The target is a (2Fe-2S)-binding protein from Pseudomonadota.

Target sequence: MTEKSFVAVAKVEDVPPGGKLVVEVNGVSVILCNTLDRVFAVRNLCSHAYETLECGRLRNGWISCPVHGARFDLETGDPINPPATMPIQTYEVRIVGDTIEVLA

Starting nanobody, numbered sequentially along the chain: EVQLVESGGGVVQPGGSLRLSCAASGFTISDYAMYWYRQAAGIERELIAYITRSGRLNYVDSVKGRFTISRDNSENTMYLQMNSLRAEDTGLYYCARIPPDPGDHVYEGEVKIHWGQGTLVTVSS

Modelled complex:
């Protein structure tokens, strides 16, 4: 009986272009990232180093793990470079008024 | 009709100070979160500070304790006081506004930004 729904997680004003914000969605740590004039949501856990991503570099549609520099595509979760070989979980995002919602 | 005009940039020595202004027209500045960005040559624009609609302040680590953001609602103007300037602070400084959606419209993650034209800050010895 798993039913996904949009969960309000943040205000748009706290995730401006170049911004990152860690939120909790149903007990899961998720990082919101604003790049390419869009907000993306991915699991706040590197699939290689198992470290959180909030100290990683955010650029042009990807985020890096701060430990070994593995980069992940924010739209797909796919690793861009070794040493990471597994994707990270992504979440659908919508913006309603001034509020960011994540489908979880 | 929304316009943002930055001013107050110039050439200053390391350790110096400048005060930037962002004059807004076509909207009431206190109804929006307002942002300062800077762009060095060959680098993407980077967020440095913002003030929320409620007046909450946020700064990136590289400017904390040196820069102060404020706004004057009677002049519809946001300010950035920059103290203890360093060579790494050199760049074009932009103010920006992210509009709230006043209706029930749903956007698929898109965040539209209104940008000013920028004001140049050069920190050199």
């Amino acid at each position: 009986m798993t039913e996904k729904s949009f969960v309000a997680v943040a205000k748009v004003e706290d995730v401006p272009p170049g911004g990152k914000l860690v939120v909790e969605v149903n007990g899961v740590s998720v990082i919101l990232c604003n790049t390419l004039d869009r907000v993306f949501a991915v699991r706040n856990l590197c699939s290689h180093a198992y470290e959180t991503l909030e100290c990683g570099r955010l650029r042009n549609g990807w985020i890096s793990c701060p430990v070994h520099g593995a980069r992940f595509d924010l739209e797909t979760g796919d690793p861009i470079n070794p040493p990471a070989t597994m994707p990270i979980q992504t979440y659908e995002v919508r913006i309603v008024g001034d509020t960011i919602e994540v489908l979880a | 009709e929304v316009q943002l005009v930055e001013s107050g940039g110039g050439v200053v020595q390391p350790g110096g100070s400048l005060r930037l202004s962002c004059a807004a027209s076509g909207f009431t500045i206190s109804d929006y979160a307002m942002y300062w960005y800077r762009q060095a040559a060959g680098i993407e624009r980077e967020l440095i500070a913002y003030i929320t609609r409620s007046g909450r302040l946020n700064y990136v680590d590289s400017v904390k304790g040196r820069f102060t953001i404020s706004r004057d609602n009677s002049e519809n103007t946001m300010y950035l006081q920059m103290n203890s300037l360093r060579a790494e602070d050199t760049g074009l400084y932009y103010c920006a506004r992210i509009p709230p959606d006043p209706g029930d419209h749903v956007y698929e993650g898109e965040v539209k930004i209104h940008w000013g034209q920028g004001t140049l800050v050069t920190v050199s010895s």

The structures and binding effects here, however plausible, are computed rather than measured.

Round 1 pairs the binder mutations Y35H and D101T. In CDR1, Y35 hydrogen-bonds to the backbone of target E13 and rests against E13 and P16; in CDR3, D101 grazes target G97. Predicted binding after the pair is weaker. The variant has no reliable pose, so lost tyrosine contacts are only a possible cause. The starting design stays.

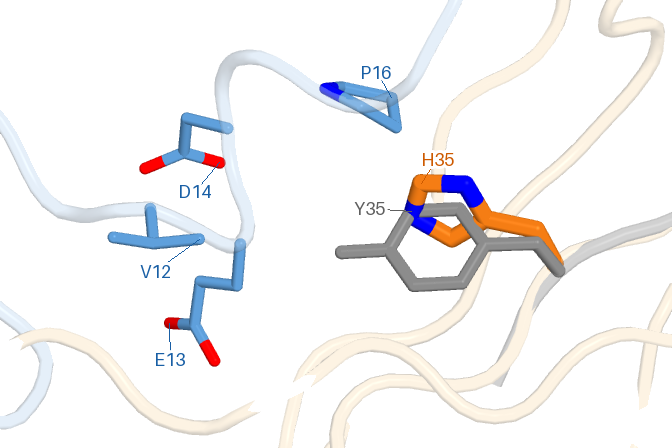
Y35H laid onto the earlier pose, with the old side chain gray, the new one orange and target V12, E13, D14 and P16 blue. Each close-up shows one of several predicted models, with close polar atoms joined by dashes; the description keeps to bonds found in a majority of the models.

Round 2 makes D104P and I113V in CDR3. D104 has no lasting target contact, while I113 lies against target P17. In silico, the variant's affinity improves over the starting design, and both mutations carry forward. V113 still meets target P17 and P104 gains no steady partner, so the contacts do not explain the gain. Proline may stiffen the loop, but either mutation could be responsible.

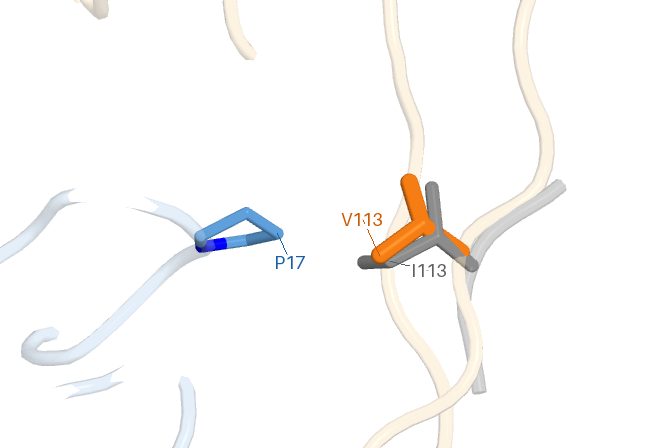
I113V beside target P17.

Round 3 tries P100T and D101E in CDR3. P100 brushes target G97 and D98, and D101 now lacks a steady contact. Here the pair raises predicted binding, and both are kept. T100 sits against target V12 and D98, E101 forms a backbone hydrogen bond with that aspartate, and binder P102 settles against it. Binder V106 also gains contact with target V96. A better-seated loop may outweigh the lost salt bridge between binder R53 and target D98.

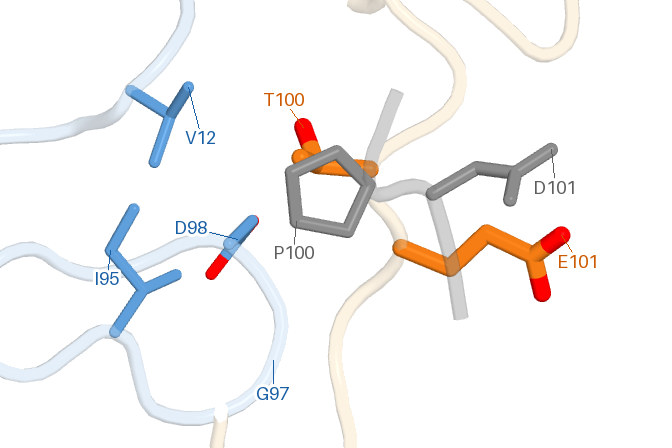
P100T and D101E with target V12, I95, G97 and D98.

Round 4 tests E110L, at a CDR3 residue that skims target D37, R38 and I95. Should E110L be made, recognition of the target is expected to deteriorate, so E110 stays. The leucine leans on target D37, a charged residue that is probably a poor partner for a hydrocarbon side chain.

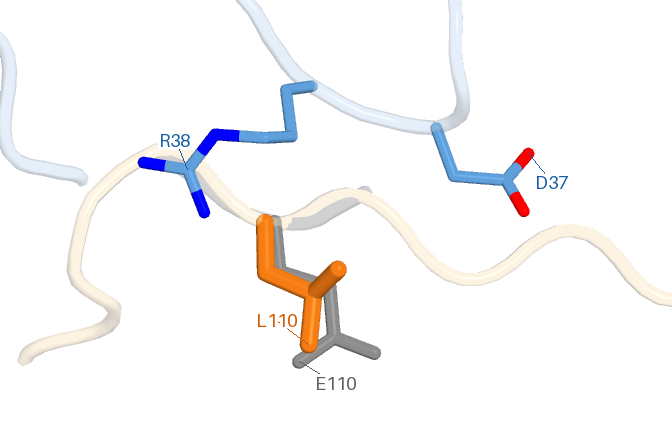
E110L near target D37 and R38.

Round 5 combines P102Y and V111Y in CDR3. P102 rests on target D98; V111 contacts target V12 and shares a backbone hydrogen bond with target D37. Predicted binding after these mutations is far weaker, and both are dropped. No dependable pose emerges. The aromatic rings may be too bulky, though their effects cannot be separated.

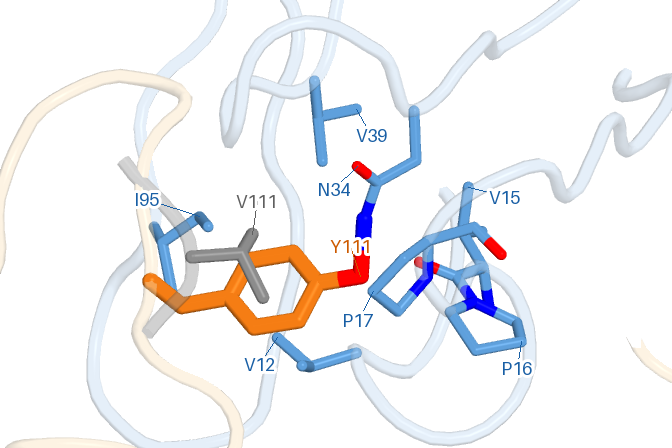
V111Y among target V12, P16, P17, N34, V39 and I95.

Round 6 makes V106E in CDR3, where the valine lies across target R94 and V96. In silico, affinity declines relative to the best design so far, which keeps V106. E106 gains a salt bridge to target R94 and a backbone hydrogen bond to target I95. However, binder E101 and P102 lose their hold on target D98, and binder H105 loses its backbone bond to target G97. The new charge pair seems to cost more in loop seating than it returns.

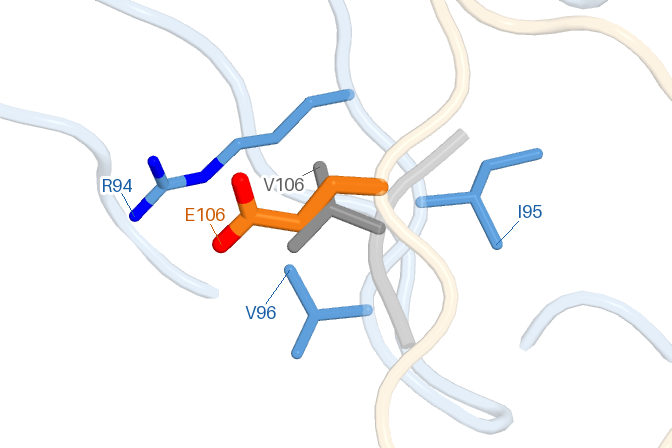
V106E with target R94, I95 and V96.

Round 7 introduces P104V and G109I in CDR3. P104 just reaches target V96, and G109 bonds backbone to backbone with target V39. Here the pair lowers modelled binding and is set aside. V104 grazes target I95, while I109 meets target V93 and lacks the V39 bond. The same binder E101, P102 and H105 contacts disappear as in round 6. The loop's shape may depend on glycine's flexibility, proline's rigidity or both.

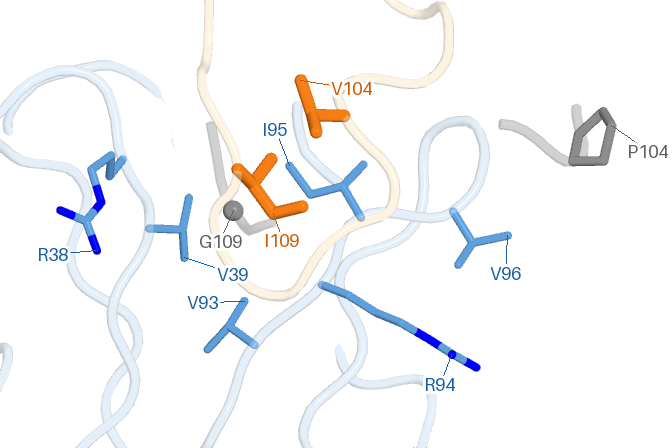
G109I and P104V with target R38, V39 and V93 through V96.

Round 8 tries G103L and G109W. These CDR3 glycines form backbone hydrogen bonds with target G97 and V39, respectively. With both mutations made, recognition is predicted to deteriorate, so the glycines remain. Neither new residue holds a target contact. Binder L47 gains contact with target P16, but binder E101, P102 and H105 again lose theirs. Large side chains plausibly keep the two backbones from approaching closely.

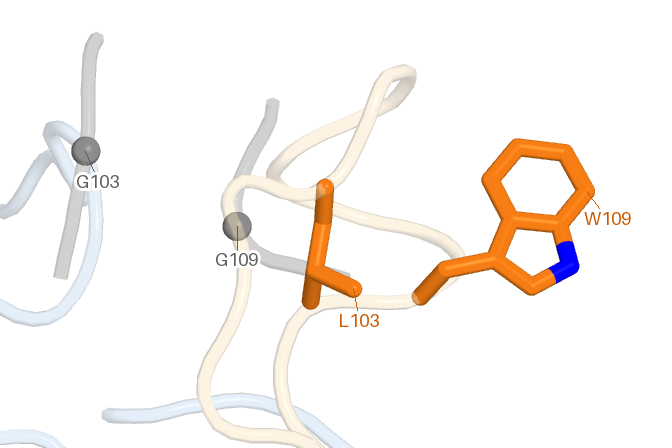
G109W and G103L, with the old binder laid onto the new pose.

Round 9 tests E101A, at a residue whose backbone bonds to that of target D98. Computed binding after E101A is weaker, and glutamate is retained. Alanine makes the same bond, so the contacts leave the decline unexplained.

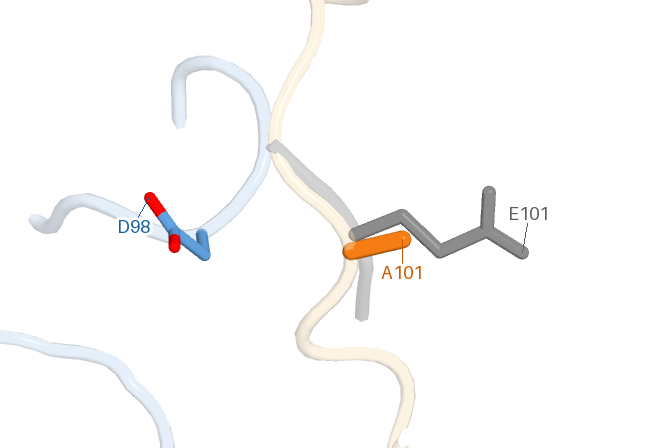
E101A beside target D98.

Round 10 joins P102S with E110L. P102 sits on target D98, and E110 lightly touches target D37, R38 and I95. In silico, affinity falls below that of the best design so far, and neither is kept. S102 has no stable contact, and L110 again meets target D37. Binder E44 and R53 gain contacts, but binder E101 loses its bond to target D98 and binder V106 leaves target V96. Since E110L is unfavorable alone, the serine's share is unclear.

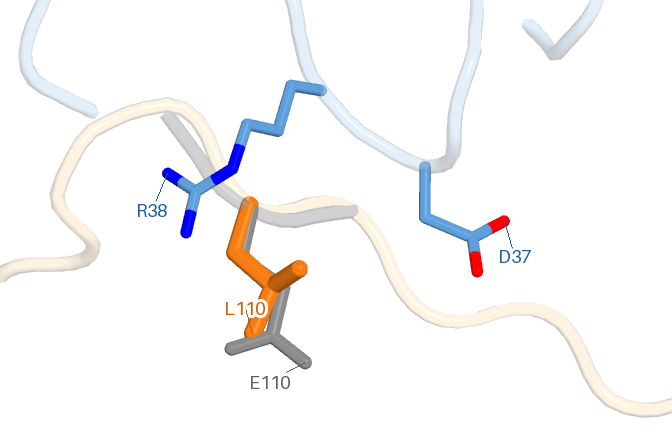
E110L in the double variant, near target D37 and R38.

Round 11 makes Y50R and V113T. Y50, in CDR2, hydrogen-bonds to target D14, and V113 rests on target P17. Here the mutations lower predicted binding and are discarded. R50 forms a salt bridge with target D14 and bonds to the backbone of target E13, while T113 keeps the proline contact. Yet binder R56 loses its salt bridges to both acids, and binder Y35 no longer lies against target E13. The new arginine may simply displace an existing one, although threonine's polarity could also matter.

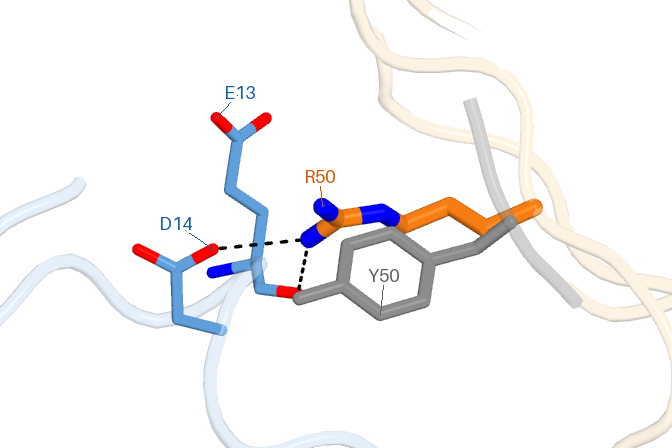
Y50R with target E13 and D14.

Round 12 tests V111S, replacing the valine that touches target V12 and bonds to the backbone of target D37. Should V111S be made, recognition is expected to worsen, so V111 stays. Serine holds neither contact, and the pose shifts. Binder L47, I98 and E101 pick up packing contacts, but the loop's backbone bonds from E101 and H105 are lost, along with the P102 contact. A compact hydrophobic side chain here appears to anchor CDR3.

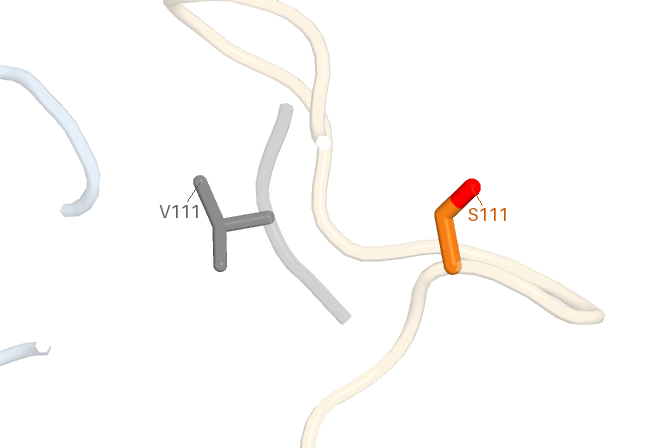
V111S, with the old binder laid onto the new pose.

Round 13 combines T52N and V106E. T52, in CDR2, lies against target E13, and V106 against target R94 and V96. In silico, affinity declines sharply relative to the best design so far, which stands. Both new residues make only glancing contacts, and E106 lacks its round 6 salt bridge. Binder R53 gains salt bridges to target E13 and D98, while binder R56 loses the former partner and binder E101 and P102 the latter. The drop exceeds that of V106E alone, suggesting that T52N adds a cost in this setting.

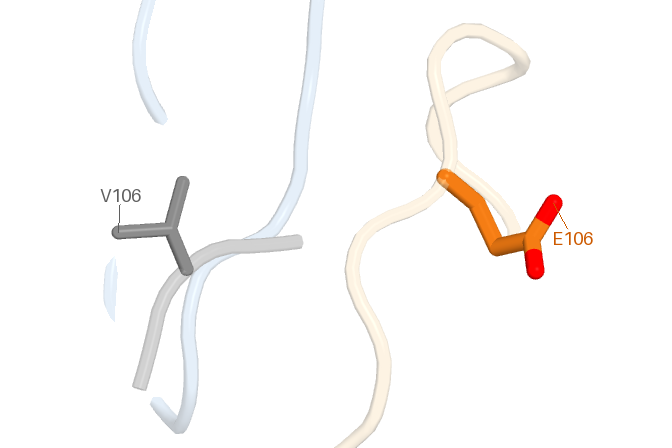
V106E, with the old binder laid onto the new pose.

Round 14 tries Y50V and G103D. Y50 hydrogen-bonds to target D14, and G103 to the backbone of target G97. Predicted binding after the pair is much weaker, and neither carries forward. Without a trustworthy pose, any reason is tentative: valine lacks tyrosine's reach and hydroxyl, and aspartate may restrict the loop or repel target D98.

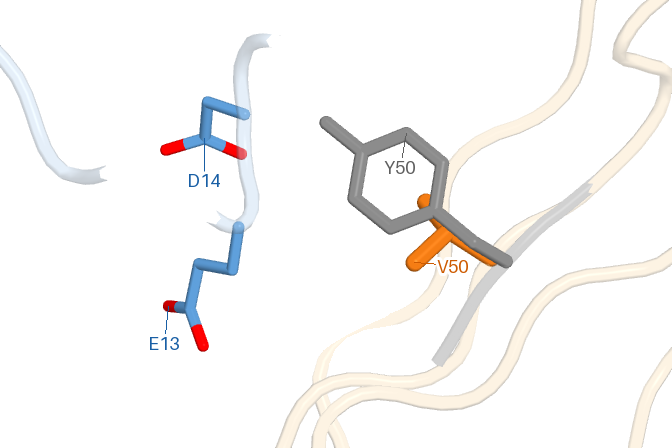
Y50V laid onto the earlier pose, with target E13 and D14.

Round 15 makes T100L, where threonine contacts target V12 and D98. Here T100L raises modelled binding and is kept. Leucine has the same partners; elsewhere, binder A33 gains contact with target E13 and binder V106 loses target V96. The larger nonpolar side chain probably fills the space beside target V12 more fully.

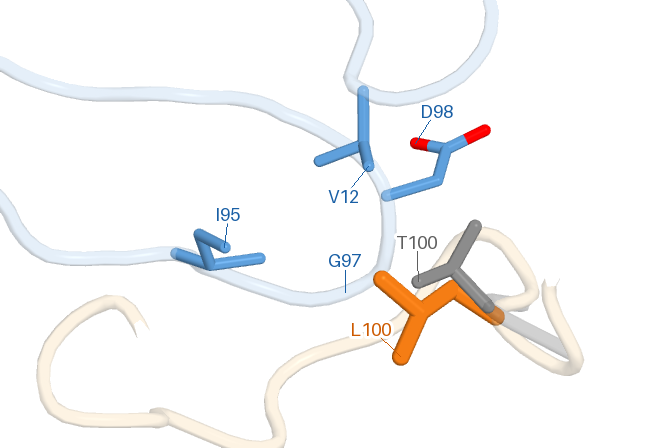
T100L with target V12, I95, G97 and D98.

Round 16 pairs Y35E and P102Q. Y35 bonds to the backbone of target E13 and lies against E13 and P16, while P102 rests on target D98. If both are made, recognition is predicted to deteriorate greatly, so neither is adopted. The variant cannot be placed reliably. Trading an aromatic ring for a negative charge near target E13 and D14 is a plausible cause, but losing the proline may contribute.

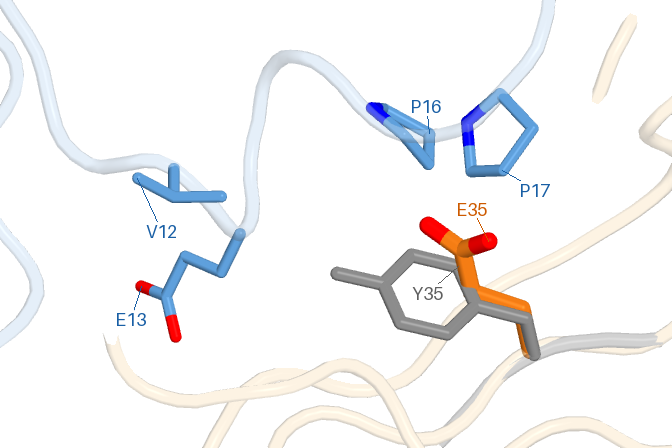
Y35E laid onto the earlier pose, with target V12, E13, P16 and P17.

The best design overall is the round 15 variant, which differs from the start by P100L, D101E, D104P and I113V. Its interface is modelled with confidence, and its predicted binding is far better than that of the starting nanobody.

Final sequence: EVQLVESGGGVVQPGGSLRLSCAASGFTISDYAMYWYRQAAGIERELIAYITRSGRLNYVDSVKGRFTISRDNSENTMYLQMNSLRAEDTGLYYCARIPLEPGPHVYEGEVKVHWGQGTLVTVSS

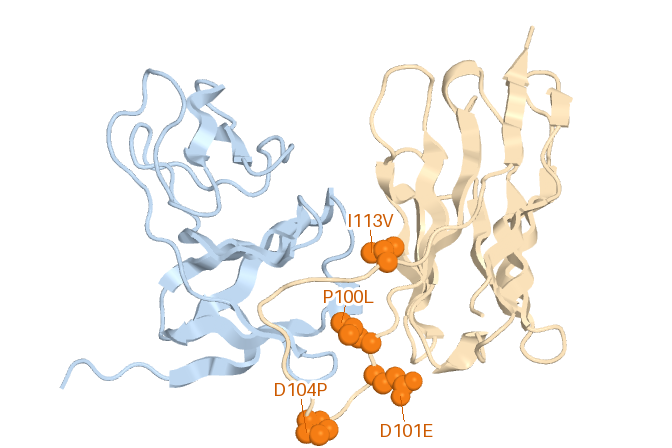
The final complex, with the target pale blue, the binder pale orange and side chains that differ from the start as orange spheres.

The predictions favor a binder whose CDR3 lies backbone to backbone with this target. Binder E101, G103, H105 and Y107 bond to target D98, G97 and I95, while binder G109 and V111 bond to target V39 and D37. The preferred loop has glycine at 103 and 109 and proline at 102 and 104, although these positions are only tested in paired mutations. Single mutations support leucine over threonine at 100 and valine over serine at 111, both nonpolar partners for target V12. They also support valine at 106 and glutamate at 101 and 110.

Around target E13 and D14, the favored design keeps hydrogen-bonding tyrosines at 35 and 50, a small threonine at 52 and a positive arginine at 56. Binder Y35, Y37, I98, V113 and W115 cover target P16 and P17 with aromatic and aliphatic surface. The predictions argue against bulk at the loop glycines, a small polar residue at 111 and new salt bridges that come at the expense of existing contacts.